# Fitting a minibinder to leucine-rich repeat-containing protein 23

This site asks a binder to handle several kinds of chemistry at once. An exposed strand offers backbone hydrogen bonds, leucines and aromatic rings beside it offer oily surface, and the adjoining sheet carries polar groups that are costly to bury without partners.

The target, leucine-rich repeat-containing protein 23: MLTSAHLDELPYLQTASFSNNRLTSAEGANHPLLETLNISFNEITAVSGLDPSKLGRLHTLELRGNKLTSTGGVNLPKLKNLFLGGNLITLVEGLERLEHLTTLHLRDNQIEKLDGFSDLMINLQYLNLRGNNIGDVKETAKLKCLPKLRALILSDNPISDEDDYRMEVLINLRRIERLDKDEFTEEERQEAEEIYEQRRAEQLAAEGAEEVIHSDGEDA

The starting binder, 66 residues long: MDFFEENFDKFKNLEALRKFMQKLAKEKRSALVVTNIDGKQVVFYVDKDGKLIQAKSLEELLEKVK

Modelled complex:
Amino acid sequence: MLTSAHLDELPYLQTASFSNNRLTSAEGANHPLLETLNISFNEITAVSGLDPSKLGRLHTLELRGNKLTSTGGVNLPKLKNLFLGGNLITLVEGLERLEHLTTLHLRDNQIEKLDGFSDLMINLQYLNLRGNNIGDVKETAKLKCLPKLRALILSDNPISDEDDYRMEVLINLRRIERLDKDEFTEEERQEAEEIYEQRRAEQLAAEGAEEVIHSDGEDA
Amino acid sequence: MDFFEENFDKFKNLEALRKFMQKLAKEKRSALVVTNIDGKQVVFYVDKDGKLIQAKSLEELLEKVK
Repeated sequence: MLTSAHLDELPYLQTASFSNNRLTSAEGANHPLLETLNISFNEITAVSGLDPSKLGRLHTLELRGNKLTSTGGVNLPKLKNLFLGGNLITLVEGLERLEHLTTLHLRDNQIEKLDGFSDLMINLQYLNLRGNNIGDVKETAKLKCLPKLRALILSDNPISDEDDYRMEVLINLRRIERLDKDEFTEEERQEAEEIYEQRRAEQLAAEGAEEVIHSDGEDA
Repeated sequence: MDFFEENFDKFKNLEALRKFMQKLAKEKRSALVVTNIDGKQVVFYVDKDGKLIQAKSLEELLEKVK
């Protein structure tokens, strides 16, 4: 069973796959012309051994089916596609420097909180969170920091079983185009805007009433 | 569809993997695959000129390309 790799001896290599091995790190995979790297179905517990100064052309990293517990350690600022499905991830972290990332797959992990996304992820367009443990609609509002997010998958999360789930996500993320592979209609968008406006108006009225009560409290 | 996302299940069957590597060879896309099928290591390499090389191990492959 392969436990380490040394790709430097190959004069040209654009694509490398070590799927279904027992690798515990990506050490030795730092080939300068490498564009895609697949280490799916290995035994990696933390991302290590990838050198961004040597991997100037690497755009796609596949790590499905490993034993990662967080998204940390992927320090590849030119990366466009990152596949982390089927790991043990509970913590989203360390993504703030992935400015070129457009596609992030985190399906079939153990994520409950979406705190670890950053407004520095200016190119993220597709986020797959299928099969996680997200149960609170407030978590989806944390994705507002992603300016280009247009497609989101949240099926097979506790939140996806809630009444009004689809509408509540649209209210929190009014610019997204699709949820769970279904595009939002103009009718759904108009309804979301009306609910958003009504909730905002009710909040302002309540704040005004609260302010008046506070100002008049000494009169009582 | 990405090469790896679309094709990762194909690495479980030697015939399917060989067909895929032959496609890459025709397209002259340099690639290395080191995987396990039925408990045995399988290695394929396509060089920049579209030459497909099969080996029993990464070590054997590296000897063949020297």

All structures and binding outcomes here come from computation, and none has been measured.

At the start, the binder's first strand pairs with target Thr15 and Ser17, while its first helix lies across the sheet. Each mutant is built from the running best and compared with it.

## F4L, F11L, S30L and L32H

Here's the takeaway for F4L, F11L, S30L and L32H: predicted binding deteriorates sharply. No reliable complex emerges, so only the old contacts can guide us. Binder Phe4 spanned the sheet from target Thr15 to Glu62, and binder Leu32 lay against target Leu13 and Phe18. Shrinking the first and making the second polar could both cost hydrophobic burial.

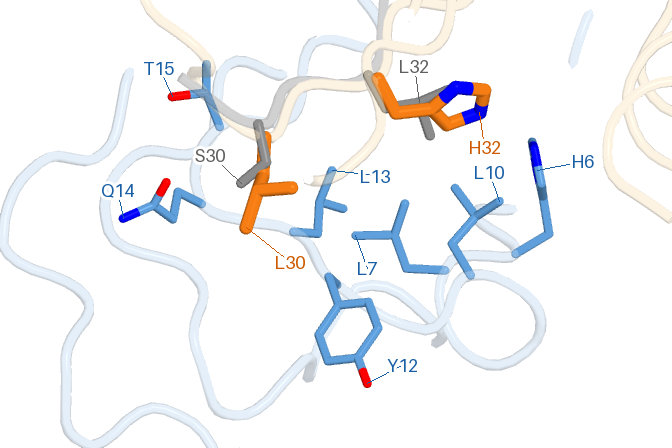
L32H and S30L near target Leu10, Tyr12 and Leu13, with old side chains gray, new ones orange and target residues blue. The close-ups each come from a single predicted structure, whose polar contacts are dashed; the discussion ignores those that don't recur across predictions.

## F3T, L32T, Y45N and L58M

According to the prediction, F3T, L32T, Y45N and L58M make the binder much worse at holding the target. Binder Thr32 preserves strand pairing but trades target Phe18 for Leu10. Binder Thr3 loses target Thr15, and Asn45 only grazes target Leu10, without tyrosine's hydrogen bond to the Tyr12 backbone. These smaller, polar side chains probably sacrifice too much oily contact.

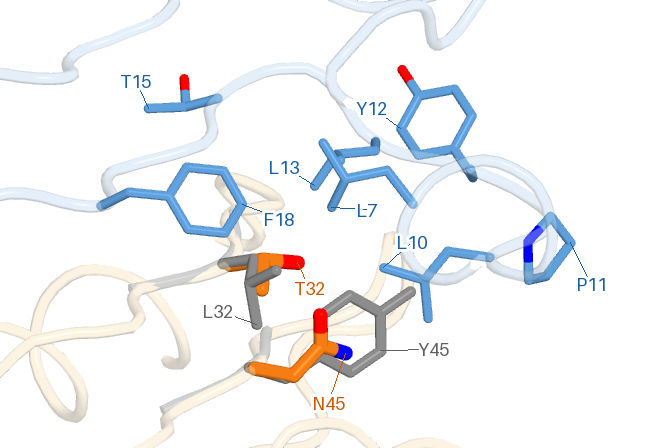
L32T and Y45N near target Leu10, Tyr12, Leu13 and Phe18.

## N7D, Q22K, S30T and Q41E

The computed binding call for N7D, Q22K, S30T and Q41E is no real change. Binder Thr30, in the loop before the first strand, keeps serine's hydroxyl, adds hydrogen bonding to target Gln14 and reaches Leu13, without evident net benefit. The other new side chains make no lasting target contact.

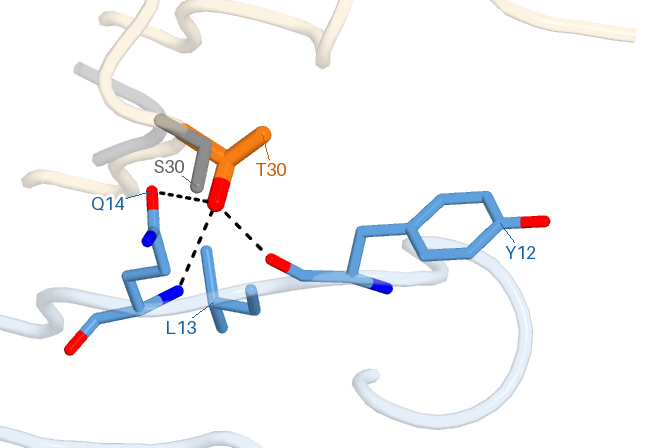
S30T beside target Tyr12, Leu13 and Gln14.

## F3E and N36R

For F3E and N36R, the takeaway is that predicted binding deteriorates. Binder Asn36, on the first strand, hydrogen-bonded to target Asn21 and the Asn20 backbone. Arginine gives up those bonds and brings positive charge near target Arg22. Binder Glu3 also loses phenylalanine's contact with target Thr15, so either replacement could be responsible.

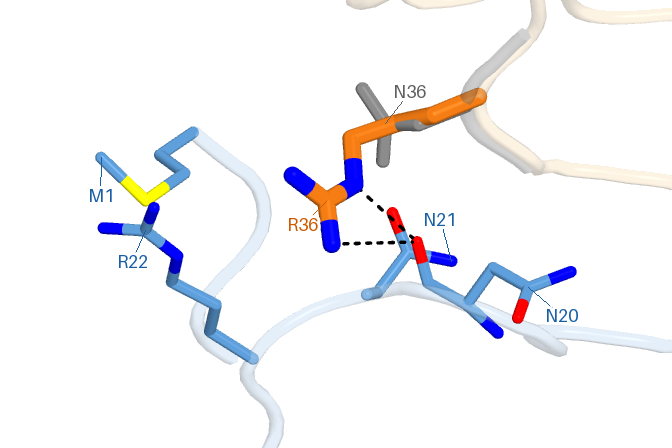
N36R near target Asn20, Asn21 and Arg22.

## F8I and L58F

In the model, F8I and L58F leave the binder no better or worse at holding the target. Binder Ile8 still meets target Phe41, suggesting that this contact needs no ring on the binder's side. In the binder's third helix, Phe58 settles against target His6 and Leu7, but the extra contact brings no clear gain.

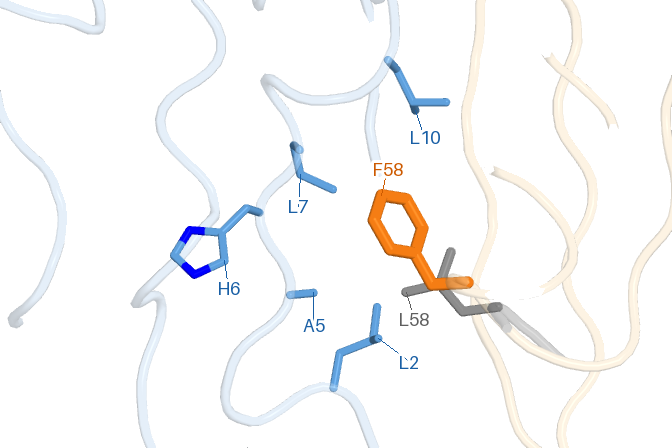
L58F near target His6 and Leu7.

## D2Q, L32K, V34M and K48P

The predicted call for D2Q, L32K, V34M and K48P is a large loss, with no dependable docking. Binder Leu32 and Val34 both rested against target Phe18 from the paired strand. Lysine would put a charge in that oily patch, and methionine lacks valine's strand-favoring branched shape, though neither is tested alone.

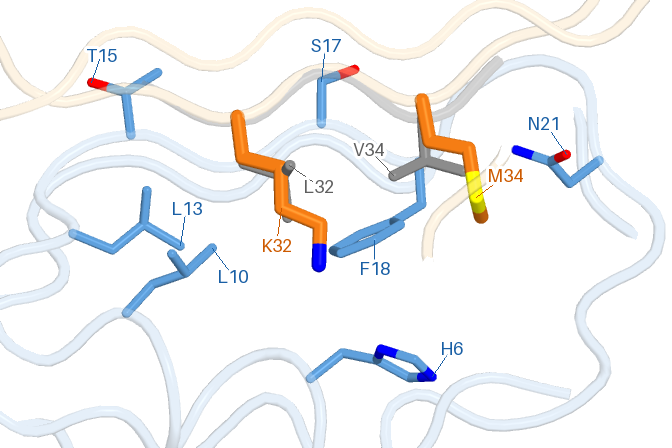
L32K and V34M near target Leu13, Ser17 and Phe18.

## E5I, S30A, L32K and Y45A

The takeaway for E5I, S30A, L32K and Y45A is that modelled binding deteriorates severely. The binder again finds no convincing placement. Besides the charge at binder position 32, alanine at 45 removes the ring that covered target Leu10, plausibly weakening the same hydrophobic region.

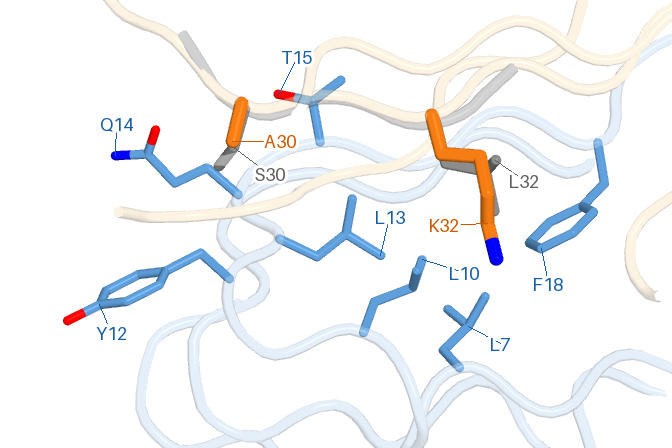
L32K and S30A, laid onto the earlier design's pose, near target Tyr12, Leu13 and Phe18.

## S30H and L32W

According to the prediction, S30H and L32W make the binder far worse at holding the target, leaving its position uncertain. Tryptophan is hydrophobic but much larger than leucine. With histidine nearby, it may crowd target Leu13 and prevent the backbones from pairing.

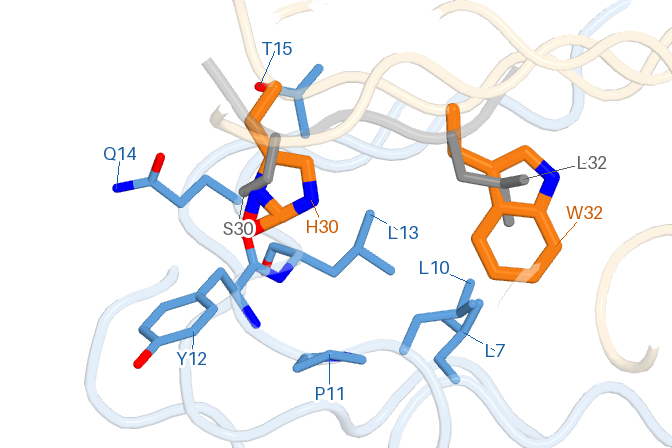
S30H and L32W near target Tyr12, Leu13 and Thr15.

## E5W and L62M

The expected binding call for E5W and L62M is essentially no change. Binder Trp5 loses glutamate's contact with target Phe83 and merely brushes Arg64. In the third helix, binder Met62 keeps target Leu10 but loses Glu9. A large ring offers little when it finds no surface to cover.

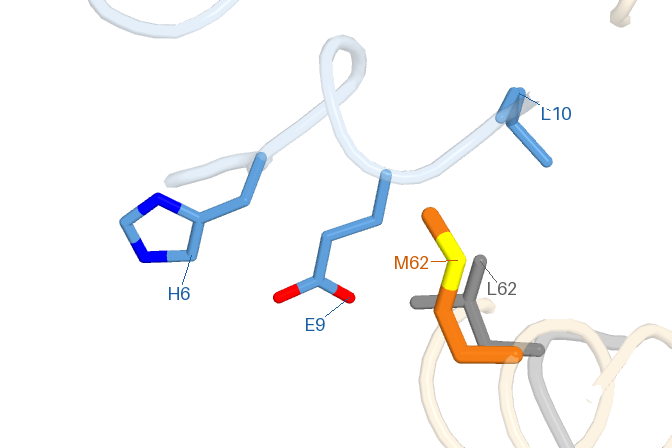
L62M near target His6, Glu9 and Leu10.

## F11Q, S30F, N36T and K66Y

Here's the takeaway for F11Q, S30F, N36T and K66Y: predicted binding deteriorates greatly. Binder Thr36 retains asparagine's contacts, Phe30 extends to target Leu13, and Tyr66 bonds to the target Glu9 backbone. However, binder Leu32 loses target Leu13. The ring at 30 may displace it, although the contacts hardly explain so large a drop.

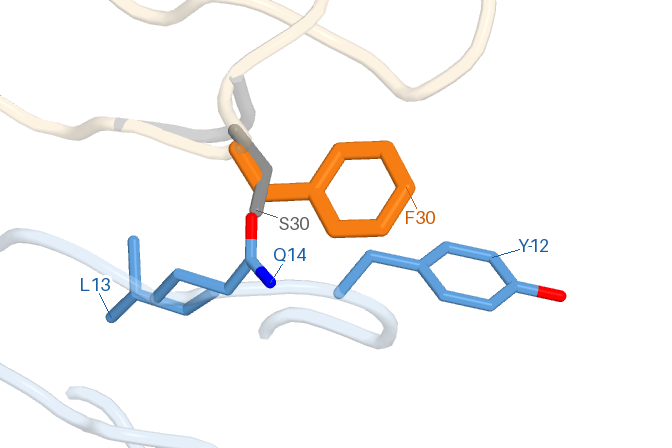
S30F beside target Tyr12, Leu13 and Gln14.

## F3Y and F11Q

F3Y and F11Q are predicted to make the binder worse at holding the target. Binder Tyr3 loses target Thr15, and Gln11 loses a faint contact with target Ser17 and Ser19. Binder Phe8 moves from target Phe41 to Ser17, hinting that the added polar groups reseat the first helix.

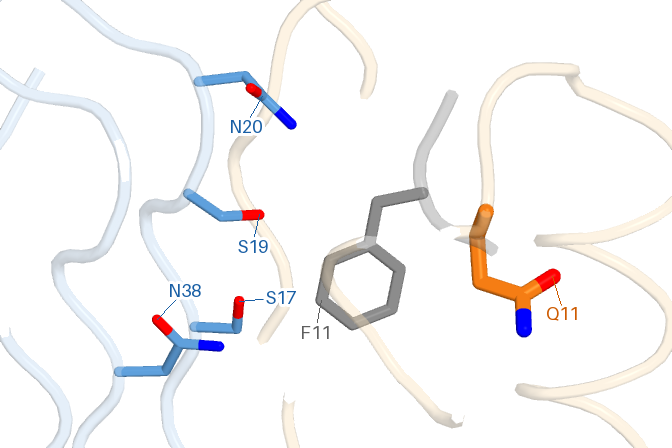
F11Q near target Ser17, Ser19 and Asn38.

## S30N and Y45I

The computed call for S30N and Y45I is little change in binding. Binder Asn30 hydrogen-bonds to target Gln14 through its side chain, in place of serine's backbone bonds. Binder Ile45 cannot bond to the target Tyr12 backbone but contacts both Leu10 and Tyr12, so hydrophobic cover may matter more than the hydroxyl.

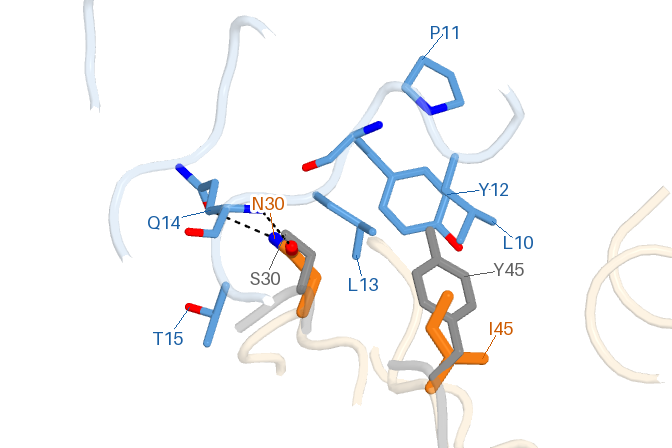
S30N and Y45I near target Leu10, Tyr12 and Gln14.

## S30D and K48E

With S30D and K48E, the takeaway is a steep deterioration in predicted binding. Both binder residues still touch target Tyr12, but they concentrate negative charge there, and aspartate cannot donate hydrogen bonds as asparagine does. Binder Tyr45 loses its bond to that tyrosine's backbone, and binder Asp2 approaches the like-charged target Glu62. Unfavorable electrostatics is a plausible cause.

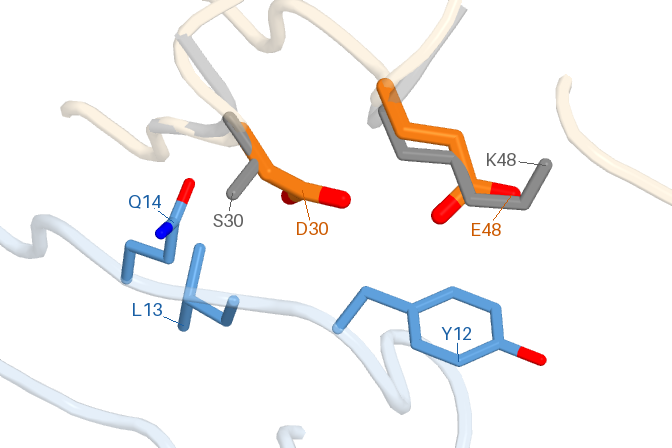
S30D and K48E near target Tyr12, Leu13 and Gln14.

## M1S, F11A, L14V and S30N

According to the prediction, M1S, F11A, L14V and S30N make the binder better at holding the target. This mutant replaces the starting design as the running best. Binder Asn30 bonds to the backbone of target Tyr12 and Gln14, and binder Leu32 gains target Ala16. The other replaced residues make no lasting contact, but may let the first helix settle differently, as binder Phe8 leaves target Phe41. Since S30N brought no gain alongside Y45I, it cannot take sole credit.

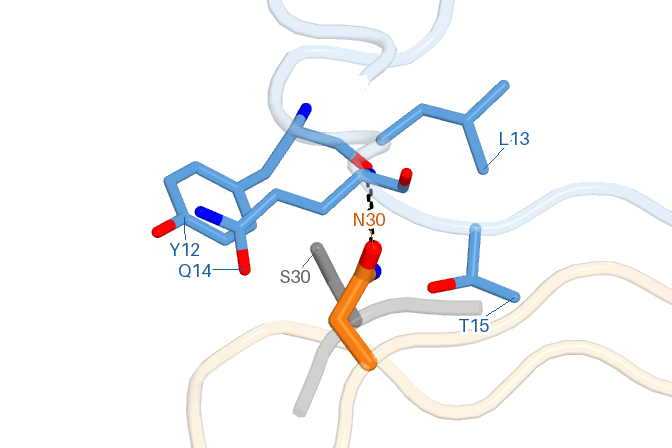
S30N beside target Tyr12, Leu13, Gln14 and Thr15.

## E5S and F8I

The predicted binding call for E5S and F8I is a gain, and both are carried forward. Binder Glu5 has no lasting contact in the running best, whereas Ser5 fits against target Asn38 and Glu62. Binder Ile8 keeps target Ser17 while giving up Ser19. Binder Ser1 now hydrogen-bonds to target Glu62, and binder Asp2 meets target Thr60 and Phe83. Smaller side chains and one less negative charge probably let the helix sit closer, although F8I brought no gain in its earlier setting.

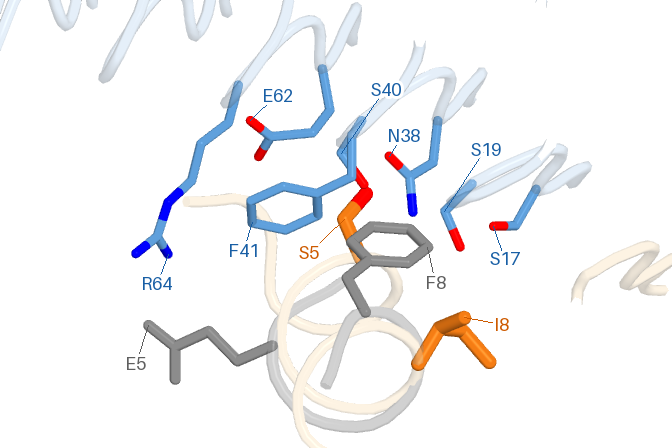
E5S and F8I near target Ser17, Asn38, Phe41 and Glu62.

## What this target wants from a binder

The best design overall combines M1S, E5S, F8I, F11A, L14V and S30N. It is predicted to bind far better than the start, with a confidently modelled interface.

Its sequence: SDFFSENIDKAKNVEALRKFMQKLAKEKRNALVVTNIDGKQVVFYVDKDGKLIQAKSLEELLEKVK

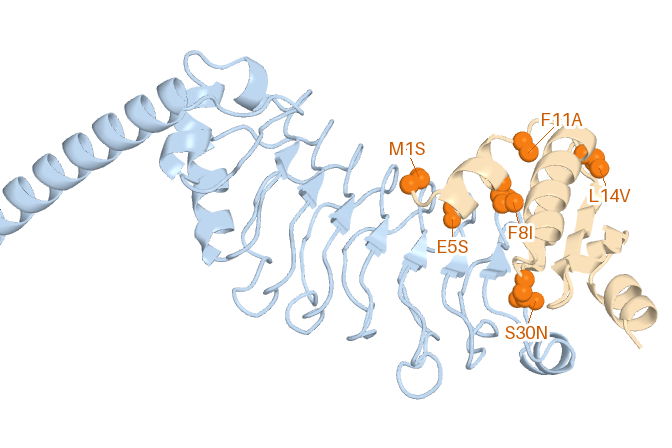
The final complex, with the target pale blue, the binder pale orange and side chains that differ from the start as orange spheres.

The predictions favor a binder strand paired with target Thr15 and Ser17, with Leu32 against target Leu13 and Phe18, and Val34 also on Phe18. Every mutant that alters position 32 fares far worse, though always with other replacements present. Binder position 30 suits a small, neutral hydrogen-bonding residue, 36 a neutral polar one, and 45 a sizeable hydrophobic one over target Leu10.

In the binder's first helix, the predictions favor keeping Phe3 and Phe4, with smaller side chains at 5, 8 and 11. In that setting, binder Asp9 hydrogen-bonds to target Ser19, Asn38 and Ser40, and binder Ser1 to target Glu62. They argue against bulk or charge at binder positions 30 and 32, acids clustered around target Tyr12, and positive charge near target Arg22.